Q: The target is a bacterial helix-turn-helix domain-containing protein, with this sequence: MPTDTLDRPGQRSATRCATPGLAAVVAYVQAHAGEPLTPHELARVGCMSVRTLHAAFQQALGETPMSHLRRVRLERVRAELLRGDPARVRVTDVATAWGFCHQSRFAQQYRDRFGELPSRTLRS

The starting minibinder is: QEEESSQRRRRIFIRAFLDEFEEEAVRGPATSEDRENFVRDFLRERGGGLSPKQRSRAEEFIIDFFRAYLRSRQ

Co-folded model of the target and the binder:
């Protein structure tokens, strides 16, 4: 049984750094991947400069912060397509909802990561 | 040489964790206990390829990540 409390969103202050550092930024990306995110905002979340953010991501994950965000977003698109009804769901609408504004680039990035086009995933 | 290889194994482990955690997180409703079980199981089942020191460092990151993740979703 889930134990939910009725809560108002967001007493969390953007200026508080309770757990600064890379893990907080990575967690923030996972939790907020559907929102517009910039390297500057991510650096602020981690209480570090943008330069330090990039170095930390390279050291720990071997990729840039925005590349990591793109990977998370691609996973979210795939999850929606797997559960989507092909008669009611449009690939471009899902991709746009997750922040992919150039559809041929999105399709190539998706295919590079998952080995199939997004339309194939929707029909599966 | 060995330090670079050890860093590479740790990075692969952490990236695998984040990818699988993401898949678990987008499945239907999940409690904090479900996610704690996933973290524990992942560390137990997949941590064998790291030295004890590298596993401890990866565990610290994963625990910090999980705590931050729960706070960010509220």

A: Every structure and effect here comes from comparing computed models, not from measurement.

Q: Is the R10V/D19H/F21Y/F65L mutant a gain, a loss or neutral for binding?

A: A large predicted loss, with no reliable placement on the target. Binder Asp19 gives up the charge that pairs with target Arg71 and Arg113, and binder Phe65 loses the ring lying against target Val26, Ala27 and Gln30. No single substitution can be blamed.

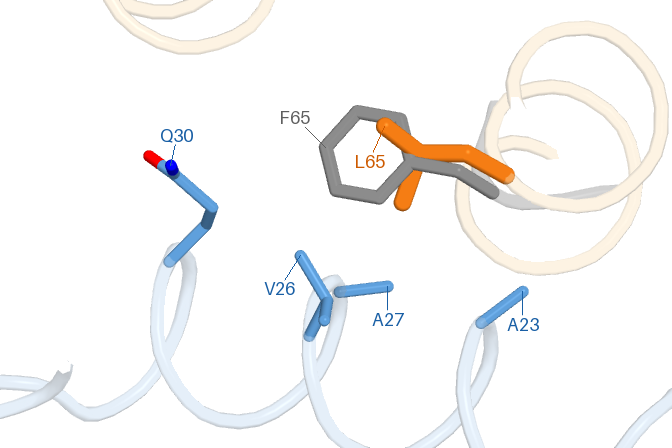
F65L beside target Ala23, Val26, Ala27 and Gln30, with the old side chain gray, the new one orange and target residues blue. Each close-up shows one of several predicted models, with close polar atoms joined by dashes; the text counts only contacts that most of the models share.

Q: Is R11E/R15I/D64E/Q74E an upgrade over the parent sequence?

A: No, a steep predicted downgrade that leaves the docking uncertain. Binder Arg11 and Arg15 hydrogen-bond to the target backbone at Gln58 and Leu61, respectively. Replacing both may loosen the first helix, though the other substitutions could contribute.

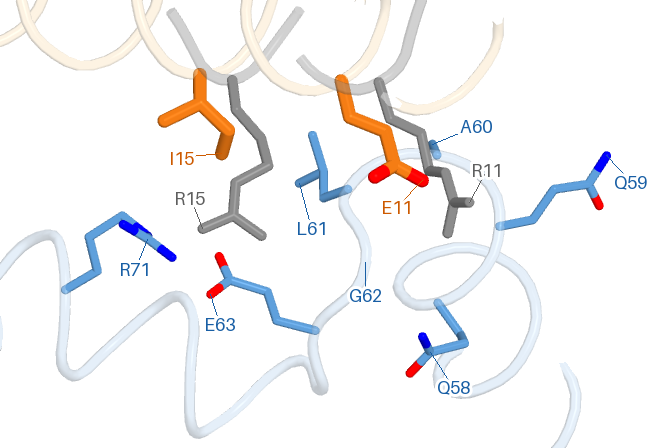
R11E and R15I near target Gln58, Leu61 and Arg71.

Q: Does R15F/Y69F/R71Q/S72I compromise recognition of the target?

A: Yes, severely in the prediction, which finds no convincing complex. Phenylalanine's side chain cannot reproduce binder Arg15's hydrogen bond to target Leu61, one possible cause among the four changes.

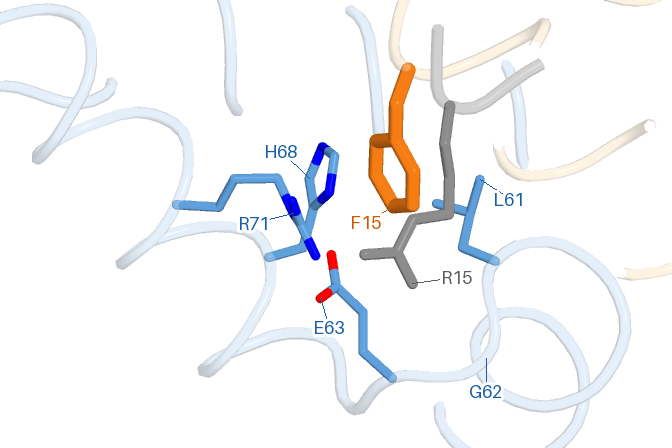
R15F near target Leu61, His68 and Arg71.

Q: Does R15Y/L18N/D19E/Y69F lose or gain affinity?

A: It is predicted to lose a great deal, and its position becomes unclear. Binder Leu18 rests on target Val26 and Leu61, a greasy patch that probably suits polar asparagine poorly, but that substitution is not isolated.

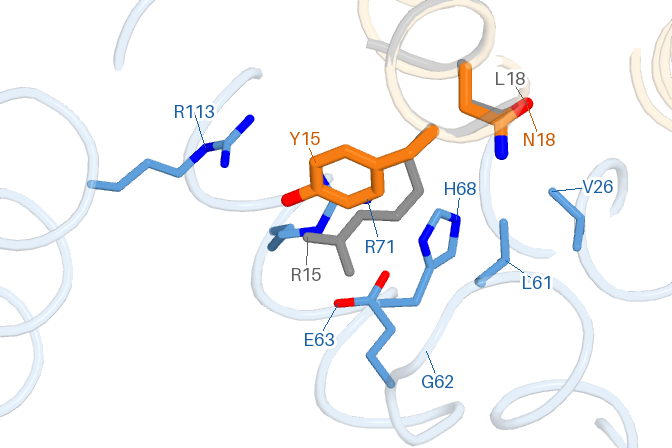
R15Y and L18N overlaid on the parent pose, near target Val26, Leu61 and Arg71.

Q: If the parent sequence acquires R11E alone, which way does binding move?

A: Probably nowhere; the prediction stays flat. Binder Arg11's hydrogen bond to target Gln58 goes, while glutamate settles against target Leu61 and Gly62. That bond seems dispensable in this parent.

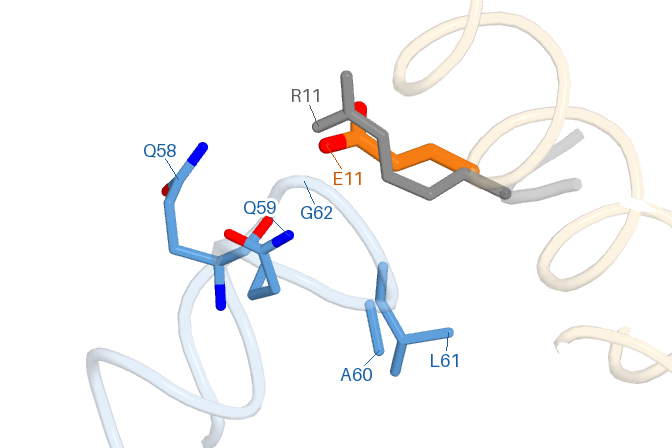
R11E beside target Gln58 through Gly62.

Q: Before I order F65D, does it hurt binding?

A: Yes, predicted binding suffers badly, and no dependable arrangement emerges. Binder Phe65 covers target Val26, Ala27 and Gln30, and burying a charge on this largely nonpolar surface is probably costly.

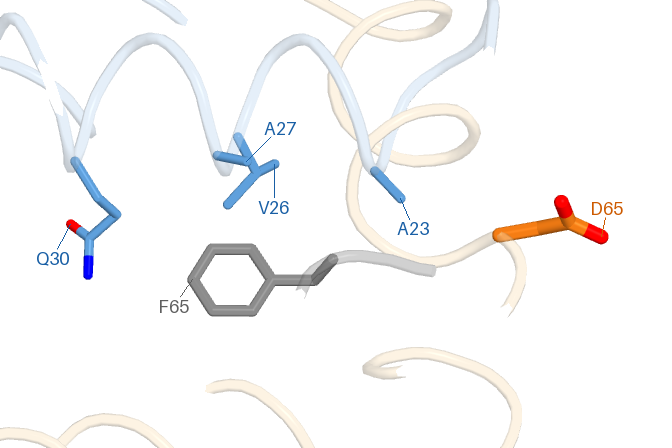
F65D overlaid on the parent pose, near target Val26, Ala27 and Gln30.

Q: Gain, loss or neutral for I14M/D19A/V26A/F61K?

A: A heavy computed loss, without a trustworthy complex. Binder Asp19's salt bridges are removed, and charged lysine replaces binder Phe61 against target Leu22, Ala23 and Val26. Either could matter.

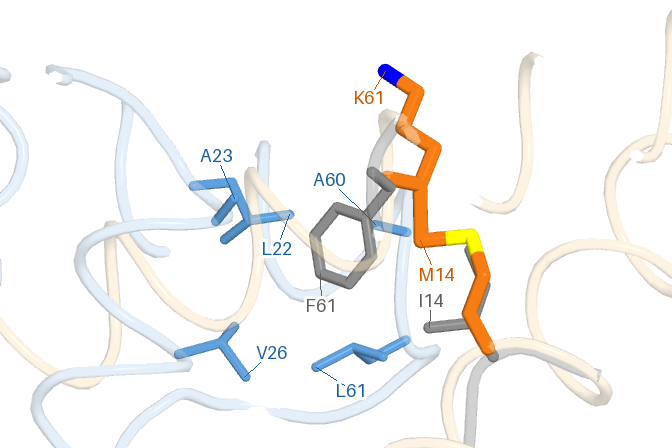
F61K and I14M overlaid on the parent pose, near target Leu22, Val26 and Leu61.

Q: Is Y69L an upgrade?

A: No, a sideways move in the model. Binder Tyr69 lies on target Gln30 and Ala31, whereas leucine meets target Ala27. Binder Phe21 and Glu22 pick up contact with target Gln30, perhaps compensating. The starting design remains the parent sequence.

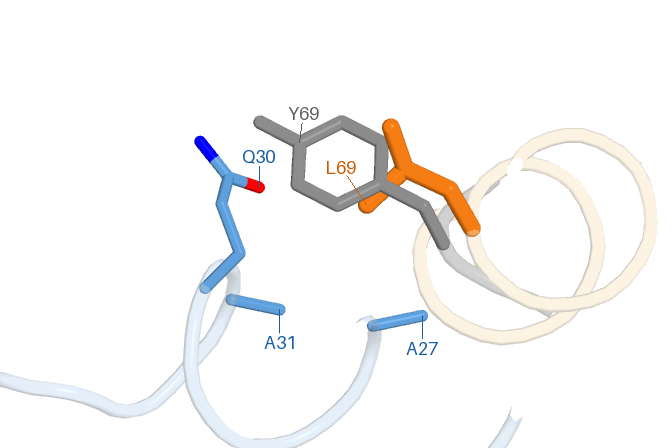
Y69L beside target Ala27, Gln30 and Ala31.

Q: Does E22D/F61D/F65W/A68K compromise recognition?

A: Yes, predicted recognition collapses, leaving no clear binding mode. Binder Phe61 becomes charged beside nonpolar target residues, binder position 65 grows bulkier, and shortening binder Glu22 may strain its salt bridge to target Arg76. Their effects cannot be separated.

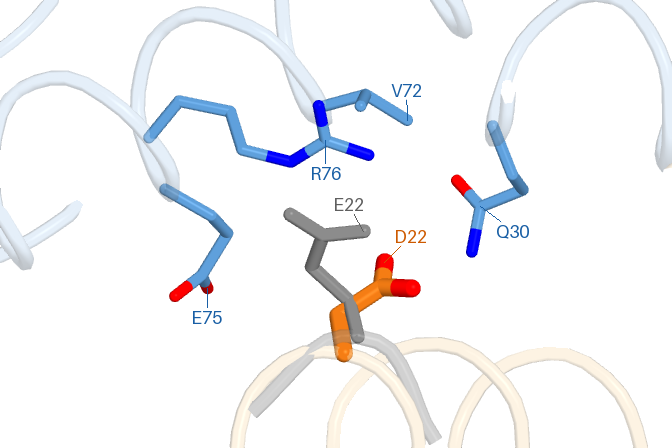
E22D overlaid on the parent pose, near target Glu75 and Arg76.

Q: Does F65V lose or gain affinity?

A: It gains predicted affinity and becomes the parent sequence. Valine keeps target Val26 and Ala27, trading Gln30 for Ala23. The binder shifts, bringing its Phe21 onto target Gln30, its Arg15 onto target Arg71 and its Asp19 onto target Glu75. A smaller, still hydrophobic side chain apparently lets the helices seat better.

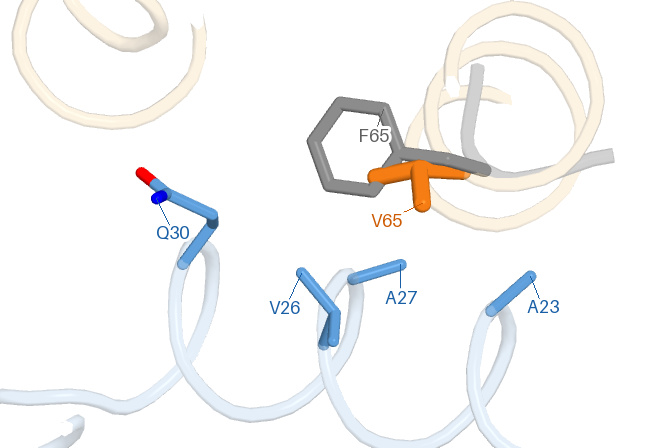
F65V beside target Ala23, Val26, Ala27 and Gln30.

Q: Which way does binding move if this parent acquires F21Y?

A: Sharply downward in the prediction, with no settled docking. Binder Phe21 lies against target Gln30. Tyrosine adds only a hydroxyl, which may be awkward to accommodate there.

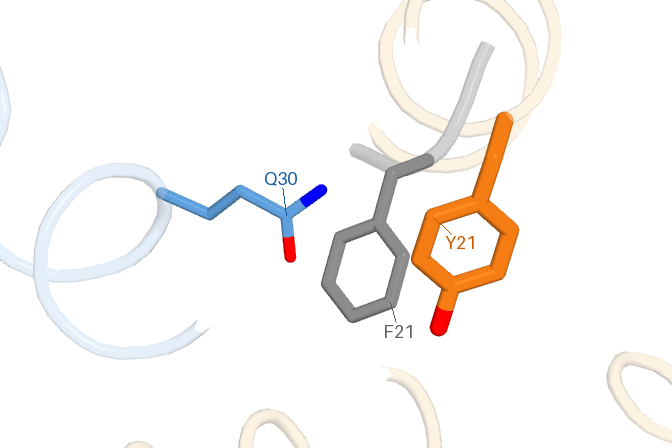
F21Y beside target Gln30.

Q: Would R11Y/I14M/R15I/Y69F hurt binding?

A: Yes, greatly, by a prediction that cannot place the binder reliably. Binder Arg11 and Arg15, now hydrogen-bonded to the backbone of target Gln59 and Leu61, both go, as does binder Ile14 against target Leu61. Together this may unseat the helix.

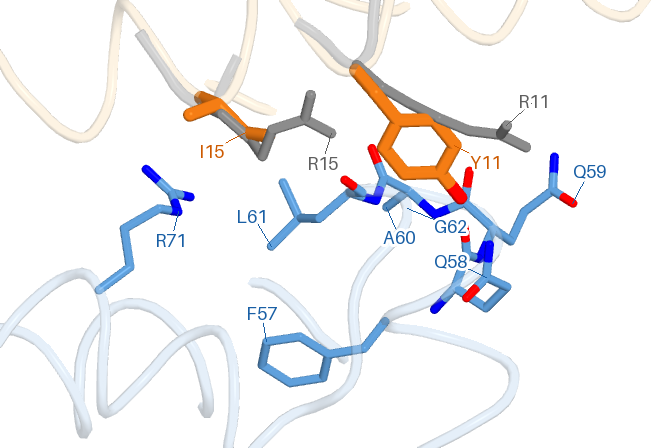
R15I and R11Y overlaid on the parent pose, near target Gln59, Leu61 and Arg71.

Q: How would you label R11E in the parent carrying F65V?

A: A large predicted loss. Glutamate again touches target Leu61 and Gly62, and binder Arg11's bond to target Gln59 disappears. Binder Gln7 bonds there instead, while binder Asp19 slips off target Glu75. The shifted pose may depend more on position 11, though the contacts hardly explain so large a drop.

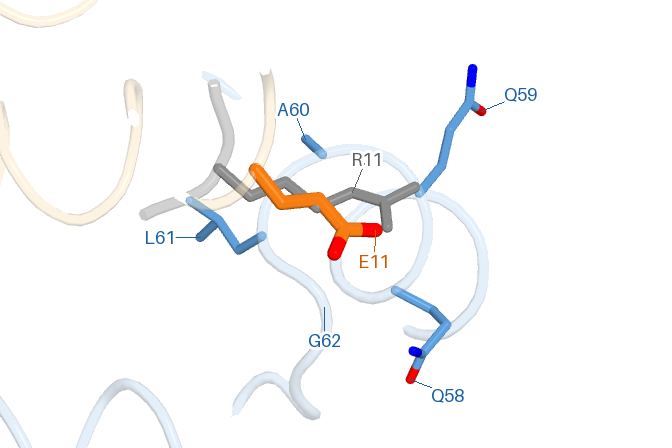
R11E beside target Gln58 through Gly62.

Q: Is R11L/L18F/D19S/A68Q an upgrade?

A: No, a major modelled downgrade, with the complex unresolved. The binder gives up Arg11's hydrogen bond and Asp19's salt bridges, while phenylalanine may crowd binder position 18 against target Val26 and Leu61.

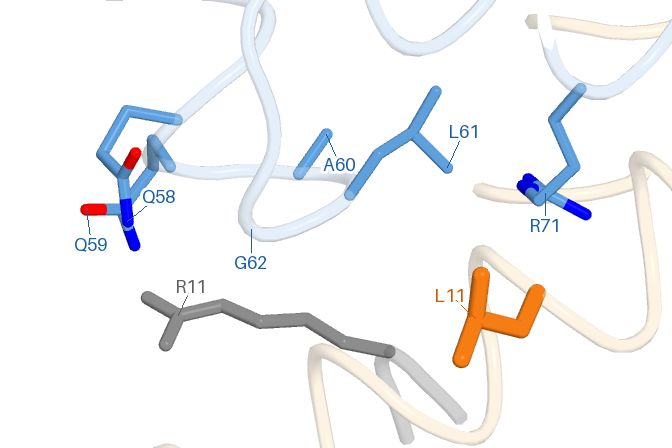
R11L overlaid on the parent pose, near target Gln59, Ala60 and Leu61.

Q: Does R11Q/I62M compromise recognition?

A: No, predicted recognition improves, and both substitutions are kept. Binder Gln11 hydrogen-bonds to the backbone of target Gln58 as well as Gln59. Binder Arg10 also reaches target Gln59, and binder Leu18 meets target His68. An amide can donate hydrogen bonds as glutamate cannot, which may help. Binder Met62 makes no lasting contact, but an indirect contribution remains possible.

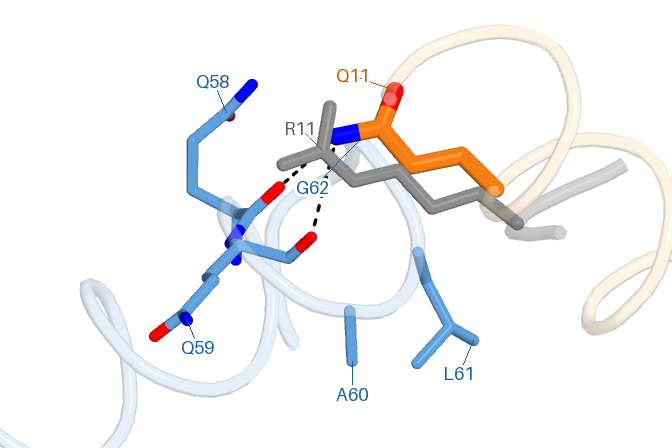
R11Q beside target Gln58 through Gly62.

Q: Does V26D lose or gain affinity?

A: It loses predicted affinity. Neither residue at binder position 26 consistently touches the target, yet the new contacts of binder Arg10 and Leu18 vanish. The effect seems indirect.

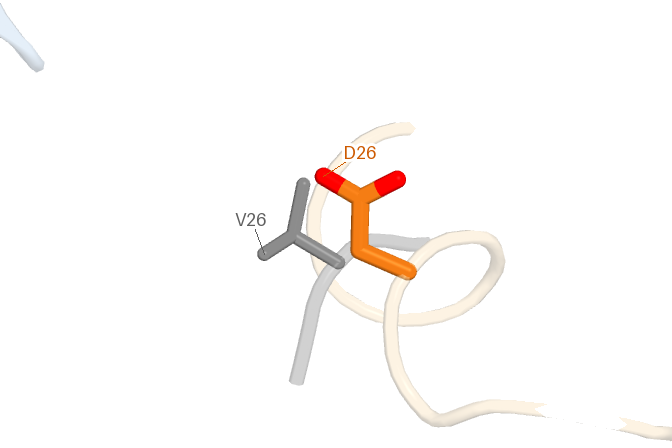
V26D, with no target residue close enough to draw.

Q: Where does binding go with F21Y in the parent carrying R11Q/I62M?

A: Far downward in the prediction, and the binder again finds no secure position. Binder Phe21 still rests on target Gln30, so the added hydroxyl presumably remains hard to fit.

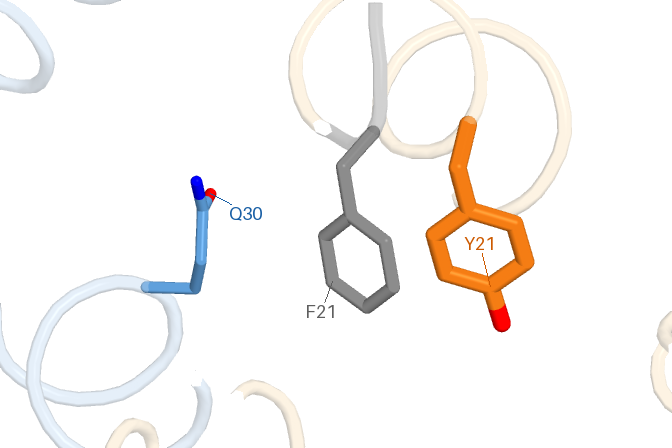
F21Y overlaid on the parent pose, near target Gln30.

Q: Before I order E22Q/E23R/V26D/S72M, does it hurt binding?

A: No, it is predicted to help, and this mutant becomes the parent sequence. Binder Ser72 only grazes the target, whereas methionine spreads across target Ala27, Tyr28 and Ala31. Binder Gln22 replaces a salt bridge to target Arg76 with a hydrogen bond, and binder Arg23 brushes target Glu75. Since V26D is unfavorable alone, the benefit probably comes from the others, perhaps methionine's hydrophobic reach.

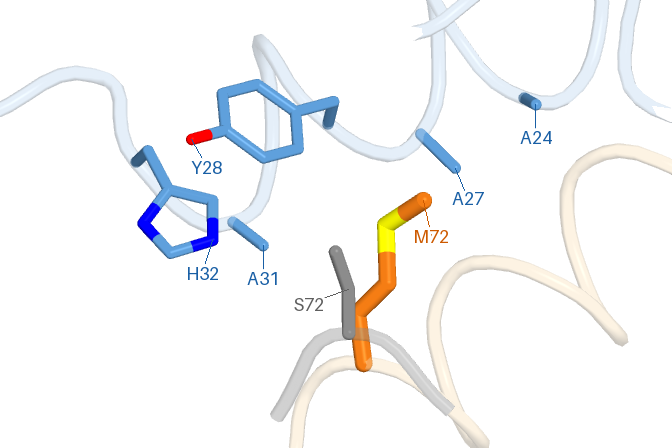
S72M beside target Ala27, Tyr28 and Ala31.

Q: Gain, loss or neutral for F21Y in this parent?

A: A predicted loss, though a milder one, with tyrosine staying against target Gln30. Binder Gln22 gains a hydrogen bond to the backbone of target Val72, but binder Leu18 loses its backbone bond to target Gln30 and its contact with target His68. Binder Arg23 also nears the like-charged target Arg113. Making room for the hydroxyl seems to disturb its neighbors.

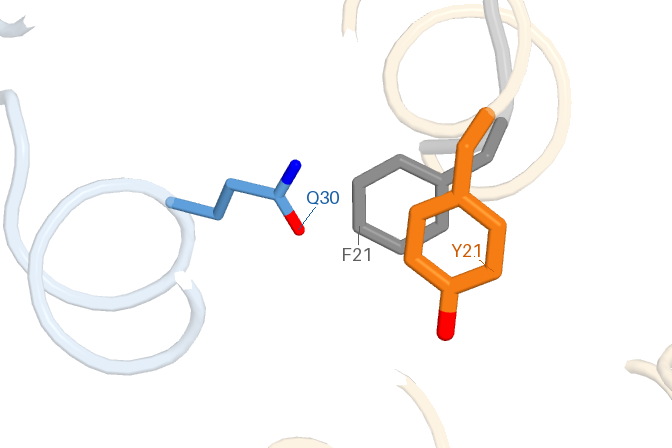
F21Y beside target Gln30.

Q: Which design is best overall?

A: The one carrying R11Q/E22Q/E23R/V26D/I62M/F65V/S72M, with a confidently modelled interface and far better predicted binding than the start. Its sequence is: QEEESSQRRRQIFIRAFLDEFQREADRGPATSEDRENFVRDFLRERGGGLSPKQRSRAEEFMIDVFRAYLRMRQ

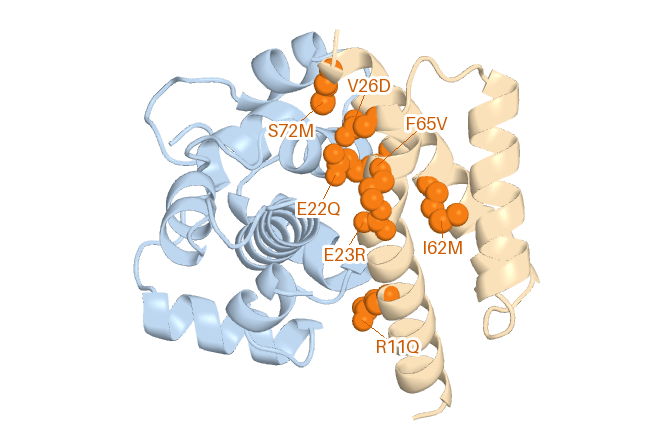
The final complex, with the target pale blue, the binder pale orange and side chains that differ from the start as orange spheres.

Q: What does this target want from a binder?

A: On the binder's first helix, the predictions favor hydrogen-bond donors such as Gln11 and Arg15 facing the target backbone from Gln58 to Leu61, and nonpolar Ile14 and Leu18 over target Leu61. Binder Asp19 pairs with target Arg71 and Arg113, binder Phe21 lies on target Gln30, and binder Gln22 bonds to target Arg76.

On the third helix, they favor hydrophobic side chains along target Leu22 to Ala31: Phe61, a compact Val65, tyrosine or leucine at 69, and probably a long Met72.

They disfavor aspartate at binder position 65, tyrosine at 21 and, once Val65 is present, glutamate at 11. Replacing binder Arg15, Leu18, Asp19 or Phe61 also looks risky, although those positions change only alongside others.